# Fitting a minibinder to a helix-turn-helix regulator

The target was a helix-turn-helix transcriptional regulator from Spirochaetales, or possibly one domain of it.

Target sequence: MSYQKDFIANLKYYRSQKGYSQAKLAEACNCQPGTIGCIECGRQFPSFELLFKISDVLEINPADLFLRNASNSLFETRKIMQDEFVAYVENFVKEKF

The starting design was a 92-residue minibinder with two helices.

Starting sequence: SLEEFIRKLMSEIFALAEILEKARKLIKKIEKIIKKVKKKGKSKKNKKKIKELKELLKQVKDVAENLIEDIATTTELLEKAAKELEEEEKKQ

Computed backbone of the complex, before any changes:
Amino acid sequence: MSYQKDFIANLKYYRSQKGYSQAKLAEACNCQPGTIGCIECGRQFPSFELLFKISDVLEINPADLFLRNASNSLFETRKIMQDEFVAYVENFVKEKF
Amino acid sequence: SLEEFIRKLMSEIFALAEILEKARKLIKKIEKIIKKVKKKGKSKKNKKKIKELKELLKQVKDVAENLIEDIATTTELLEKAAKELEEEEKKQ
Repeated sequence: MSYQKDFIANLKYYRSQKGYSQAKLAEACNCQPGTIGCIECGRQFPSFELLFKISDVLEINPADLFLRNASNSLFETRKIMQDEFVAYVENFVKEKF
Repeated sequence: SLEEFIRKLMSEIFALAEILEKARKLIKKIEKIIKKVKKKGKSKKNKKKIKELKELLKQVKDVAENLIEDIATTTELLEKAAKELEEEEKKQ
């Protein structure tokens, strides 16, 4: 499906936000030095075990790597904001209408 | 572990689905209110209320669409992870 483009963009973003080079992230995930580079150039997709290690090292929810838009909004933040917005509109409508 | 990853994805899908249901119920409620205001006539006050309600309706529908997309993406990933786990268990 189309989630691979968003995955690569998100991985680059969160890795950079934490100050990791590709090699440094590979070392932190205990994988071969070139592995992150291959993933980010689109030559391979990580095993799900490696994906979990990457998300743990970057301190993100694994789902953050697969958000459809490249806005790089955190999944948990988006979820909370959307829930709060729906509740706000419900109360607003209840009070005014 | 792959099993832990799958459980995390399932938990996130459930949480998103709860928010989506809230949004869908709110959409129906706003649509009913718009119909009630339309029955009251076409005064300037009622036209302003309808415009405000339609704007809110659009915003809640946009949130619902984003939730549907996030659920679809997470479900696709869950399906791939579940298939990989099933294949690993067959090799044992």

The site was long and largely hydrophobic. Target F48, L51, F52, P62 and F66 formed a patch at one end, R68 and R78 offered positive charge in the middle, and a helical stretch carrying F85, V89 and F92 led to F97.

All structures and outcomes here were computed, with a predicted interface rather than an experiment deciding each verdict. Each variant was built on the best design so far, called the template, and compared with it.

## Contacts along both helices

The first variant changed Q to L at position 59 and E to I at position 84, where the binder had rested against target F85 and F48, respectively. It scored below the template. No reliable pose emerged, so neither change could be singled out.

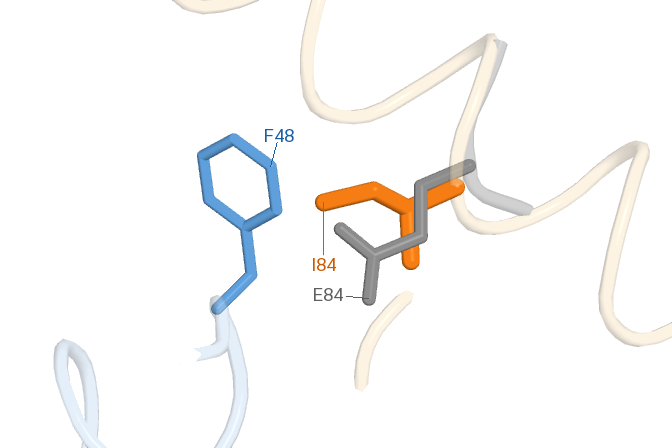
E to I at position 84 beside target F48, with the variant laid onto the earlier pose; the old side chain is gray, the new one orange and the target's residues blue. Only one of the repeated predictions is pictured each time, with dashes for its possible hydrogen bonds; the description keeps to bonds found in a majority of the models.

Next came L to I at position 16 and I to A at position 30. Binder L16 had touched target F75 and K79, and I30 had touched target V93. The pair was predicted to impair binding. The model could not place this binder with confidence, leaving the cause open.

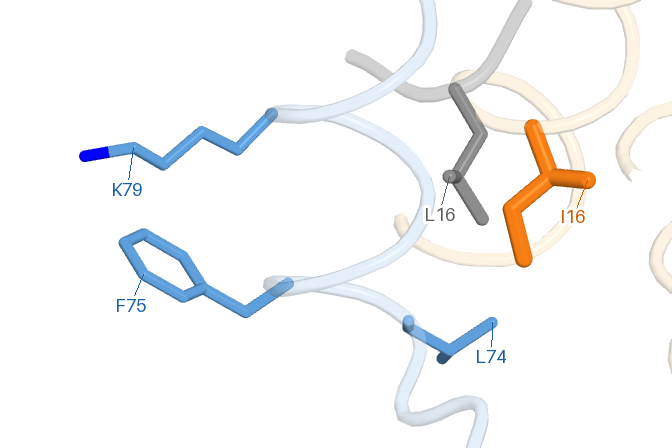
L to I at position 16, with target L74, F75 and K79.

Another variant combined I to H at position 19, which had lain against target K79 and D83, with L to F at position 77, which had met target F48 and F66. It was expected to be a weaker binder, and its pose was uncertain. A ring at 77 may have crowded the target's aromatics, though the histidine could also have been responsible.

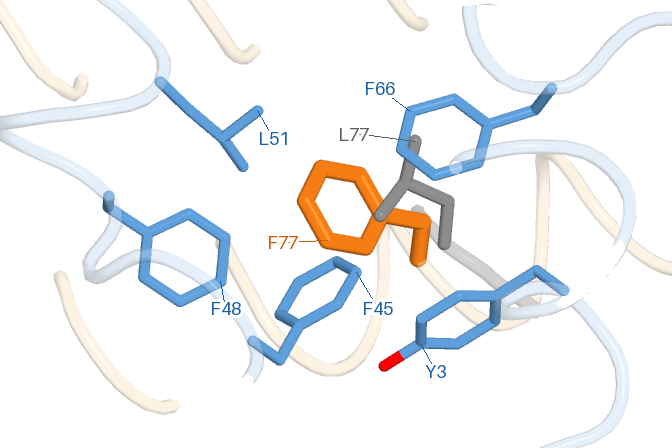
L to F at position 77, among target Y3, F45, F48, L51 and F66.

The same leucine, with its contacts to target F48 and F66, was then changed alone: L to V at position 77. This was predicted to improve binding, and the variant became the template. Valine kept target F66 and met Y3 in place of F48, suggesting that a compact hydrophobic side chain fitted better among these rings.

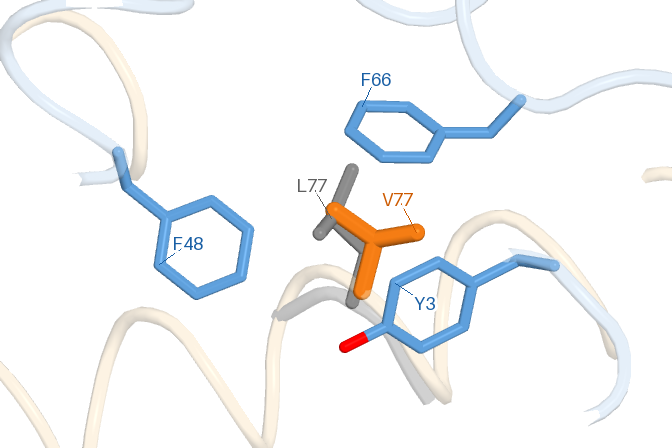
L to V at position 77, with target Y3, F48 and F66.

The following variant carried K to R at position 29, Q to L at position 59 and A to E at position 81. Binder K29 had no stable partner, while Q59 touched target F85 and A81 touched target F48. It scored far below the template and yielded no trustworthy pose. Pressing a carboxylate against a phenyl ring may have been costly, but leucine at 59 had now appeared twice without a reliable pose and was also suspect.

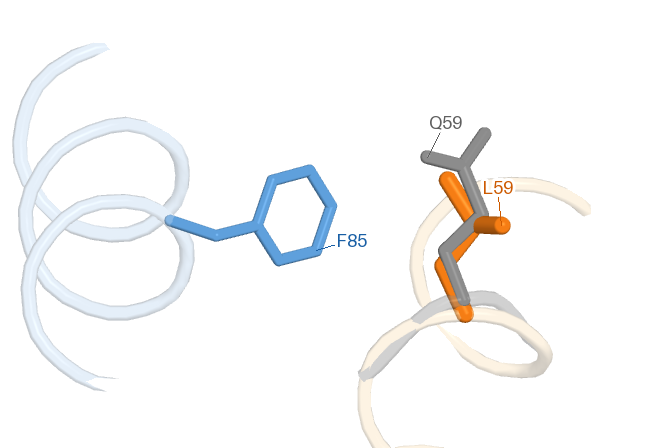
Q to L at position 59 beside target F85, with the variant laid onto the earlier pose.

## Around the target's P62 and F48

L to F at position 9 was paired with I to V at position 30. Binder L9 had only grazed target P62 and A63, and I30 had rested on target V93. The pair was predicted to be beneficial and was carried forward. F9 settled against target P62, A63 and F66, while V30 had no lasting contact. Elsewhere, binder K8 gained a backbone hydrogen bond with target N61, binder E12 left the like-charged target E76, and contact with target F75 was lost. Fuller packing by the new ring was a plausible reason, although it was not tested alone.

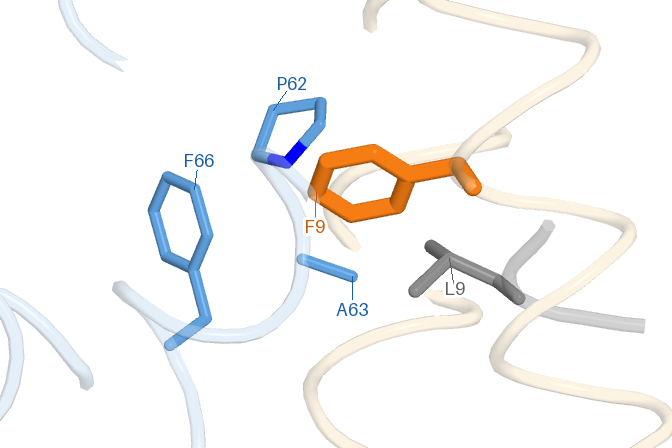
L to F at position 9, with target P62, A63 and F66.

Then came K to T at position 8, L to I at position 67 and E to D at position 69. Besides its bond to target N61, K8 had touched target F52 and P62. Binder L67 had no regular partner, and E69 formed a salt bridge with target R68. These changes were expected to hurt. D69 preserved the bridge and I67 brushed target Q82, but T8 retained only P62, so the shorter side chain at 8 may have been the cost.

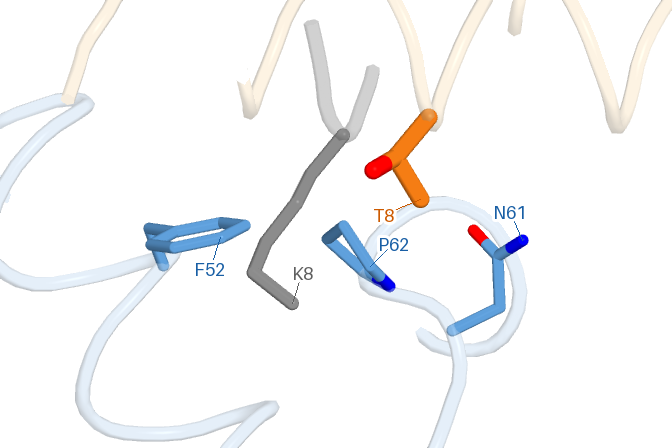
K to T at position 8, with target F52, N61 and P62.

K to D at position 45, a spot with no settled target contact, accompanied K to W at position 80, where lysine had hydrogen-bonded to target Y3 and lain along F48. The variant was predicted to be deleterious. D45 stayed clear, while W80 touched target Y3, F45, F48 and L51. However, the Y3 hydrogen bond disappeared, as did the contacts of binder E4 and K8 with target F52 and K8's bond to N61. The bulky ring may have displaced the binder.

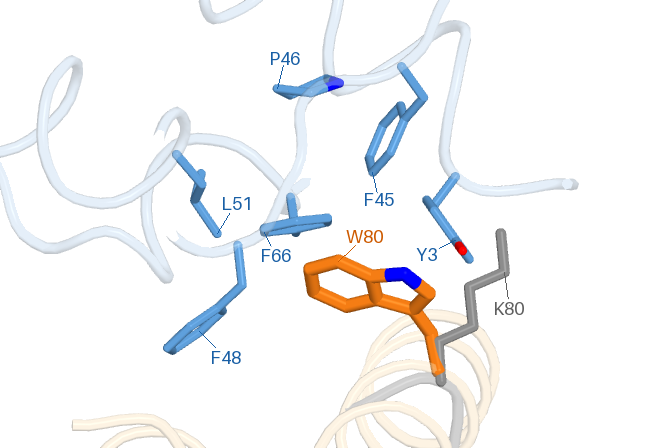
K to W at position 80 near target Y3, F45, F48 and L51, with the old binder laid onto the new pose.

The next variant made L to F at position 2, F to L at position 5 and E to S at position 52. The old residues had touched, in order, target F48; target F48, L51, F52 and P62; and target F92. The set was predicted to be neutral, and the template stayed. Positions 2 and 5 kept their partners, and S52 lost its own. Binder F9 gained target L51 and V77 gained target F48, so gains and losses may have cancelled.

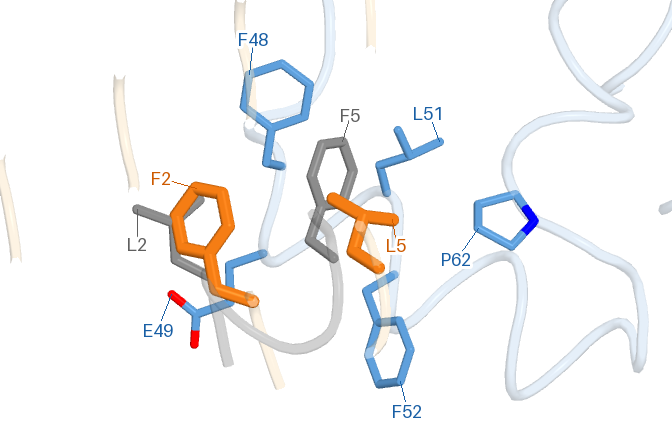
F to L at position 5 and L to F at position 2, with target F48, L51, F52 and P62.

E to D at position 4, F to Y at position 5 and L to Q at position 56 followed. Binder E4 had touched target F52, F5 had sat in the patch around target L51 and P62, and L56 had met target V89. The result was expected to be a much weaker binder, and no dependable pose was found. Burying a hydroxyl at 5 or an amide at 56 without a polar partner could explain this.

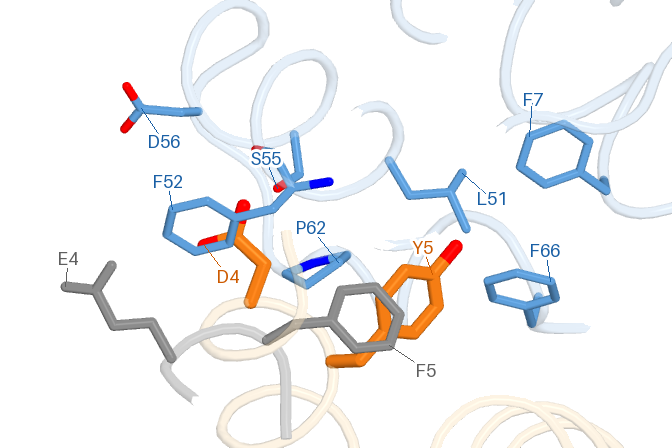
F to Y at position 5 and E to D at position 4 near target L51, F52 and P62, with the variant laid onto the earlier pose.

F to L at position 5, in that same patch, returned with E to S at position 12 and V to F at position 63. Binder E12 had touched target A63 near the like-charged D64, and V63 had made no consistent contact. This variant scored above the template and replaced it. L5 kept its partners, S12 just brushed target A63, and F63 met target F85. Since L5 had also appeared in a neutral variant, relief of charge repulsion or the new aromatic contact seemed likelier explanations.

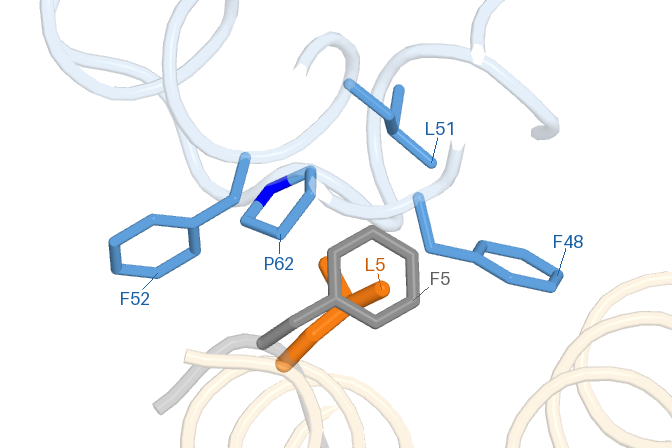
F to L at position 5, with target F48, L51, F52 and P62.

## Facing the target's Q82 and the helix beyond

A further variant held I to W at position 19, A to R at position 23 and F to Y at position 63. Of the old residues, only F63 had a firm partner, target F85. It scored about level with the template and was not kept. R23 reached target Q82 and binder I33 gained target V93, perhaps offsetting the loss of F85 by Y63. W19 found no stable contact despite its size.

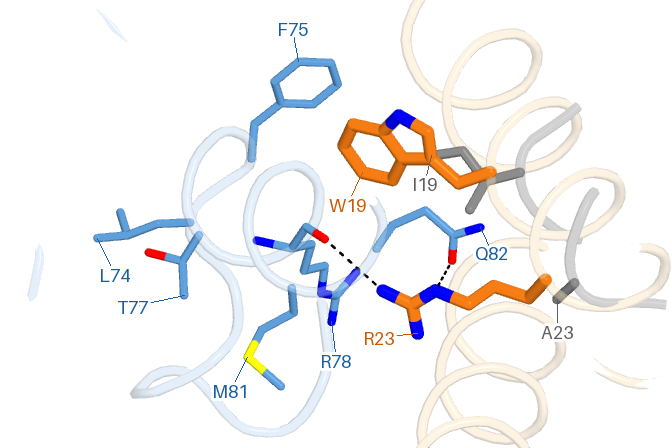
I to W at position 19 and A to R at position 23, near target R78, M81 and Q82.

A to G at position 15 came with L to H at position 16 and K to L at position 49. Binder A15 had no regular contact, L16 had skimmed target L67, and K49 had touched target F97. The changes were expected to help and entered the template. G15 remained free, H16 lightly touched target L67, R78 and Q82, and L49 lay against target K96. Removing a positive charge near that lysine may have contributed, but these modest contacts did not clearly explain the gain.

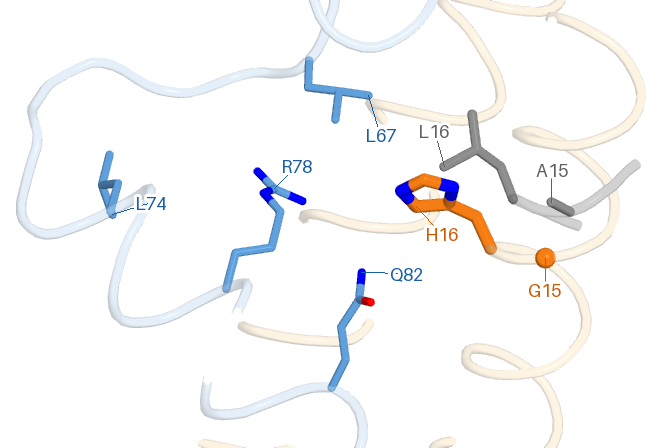
L to H at position 16 and A to G at position 15, with target L67, L74, R78 and Q82.

## Beside the target's Y3, F48 and F52

L to Y at position 2 was combined with E to Q at positions 76 and 84. Binder L2 and E84 had touched target F48, and E76 had touched target Y3. Together they were predicted to impair binding. The F48 contacts survived, but Q76 only grazed target S2 and Y3, and binder Q59 lost target F85. Looser packing was a possible cause.

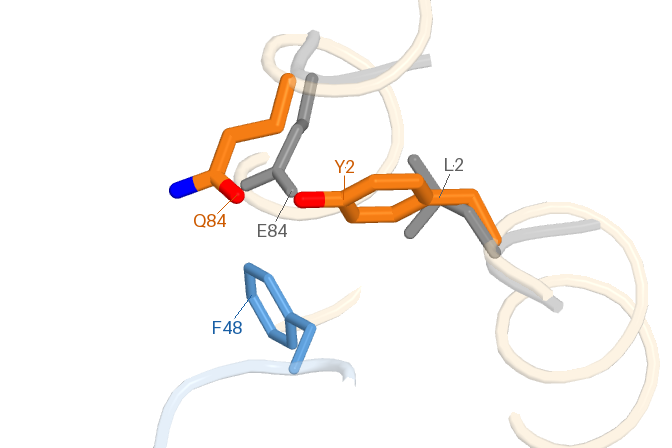
L to Y at position 2 and E to Q at position 84, beside target F48.

K to F at position 80 was tried alone, replacing the lysine that bonded to target Y3 and lay along F48. It scored below the template. F80 still touched F48 but could not form the hydrogen bond, and distant binder V37 lost target F97. Lysine's pairing of a hydrocarbon stem with a polar tip apparently suited this spot better.

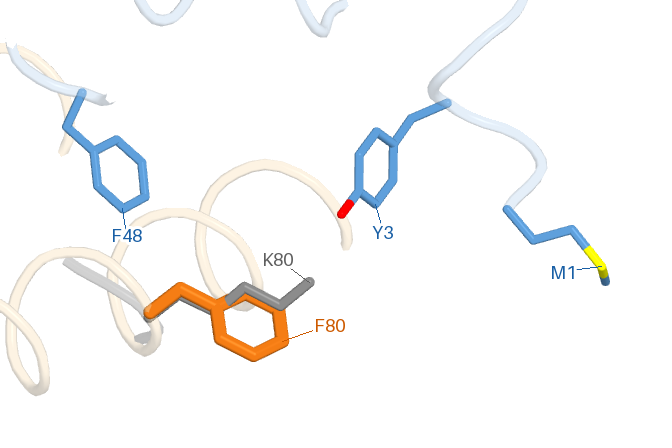
K to F at position 80, with target M1, Y3 and F48.

Another set joined L to I at position 2, K to R at position 29 and K to E at position 80. Binder L2 and K80 had shared target F48, with K80 also bonded to Y3, while K29 lacked a stable partner. The set was expected to hurt. I2 added target E49, and R29 brushed target V93 and K94. E80 kept both partners, hydrogen bond included, so that bond alone was not enough. Binder E88 approached the like-charged target E49 and F9 lost target L51, either of which may have mattered.

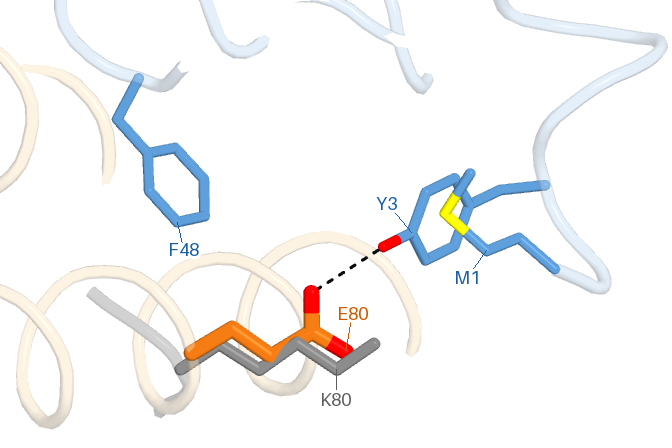
K to E at position 80, with target M1, Y3 and F48.

K to A at position 8 was paired with I to V at position 19. Binder K8 had touched target F52 and P62 and bonded to N61, and I19 by now rested on target Q82. The pair was predicted to be deleterious. V19 kept its partner, and A8 retained P62 and the backbone bond. As with threonine, though, target F52 was lost, suggesting that lysine's reach mattered. Binder F9 also lost target L51.

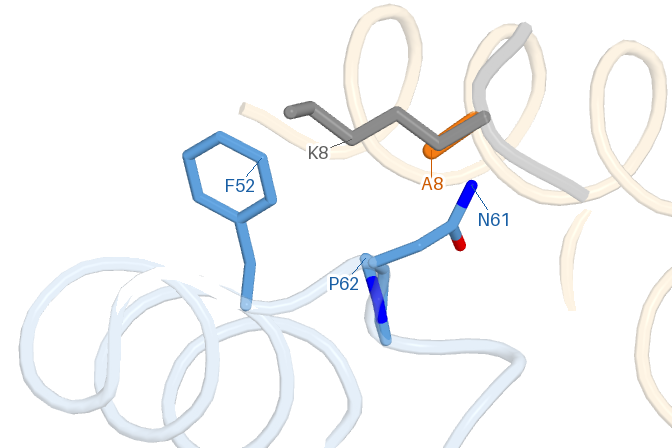
K to A at position 8, with target F52, N61 and P62.

## The interface as a whole

The best design was the template that had gained G15, H16 and L49, on top of L5, F9, S12, V30, F63 and V77. It scored far above the starting design, and its interface was predicted with confidence.

Final sequence: SLEELIRKFMSSIFGHAEILEKARKLIKKVEKIIKKVKKKGKSKKNKKLIKELKELLKQVKDFAENLIEDIATTTEVLEKAAKELEEEEKKQ

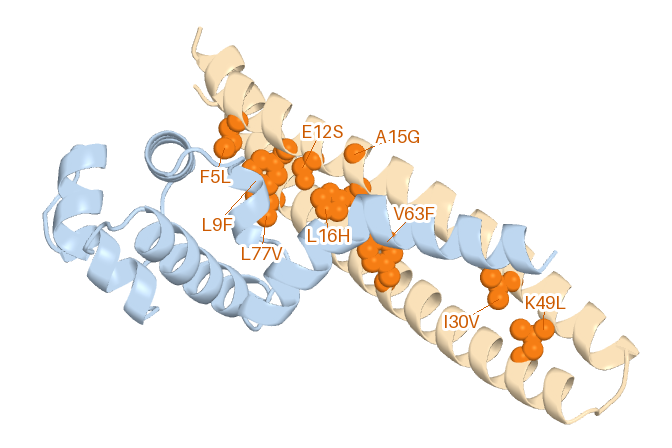
The final complex, with the target pale blue, the binder pale orange and side chains that differ from the start as orange spheres.

The predictions favored well-fitted hydrophobic side chains on the target patch formed by F48, L51, F52, P62 and F66: leucine or phenylalanine at binder position 5, phenylalanine at 9 and a compact valine at 77. Along the target stretch from F85 to F97, binder L26, I33, V37, L53, L56, V60 and F63 supplied further nonpolar contact. Between these regions, acidic binder residues at 69 and 70 paired with target R68 and R78.

The predictions also favored lysine at binder position 8, long enough to reach target F52, and at 80, where it lay along target F48 and bonded to Y3. They argued most directly against an aromatic ring at 80. More tentatively, because those changes came in groups, they argued against shortening position 8, putting polar groups at 5, 56 or 81, using leucine at 59, and placing binder acids near target D64 or E49.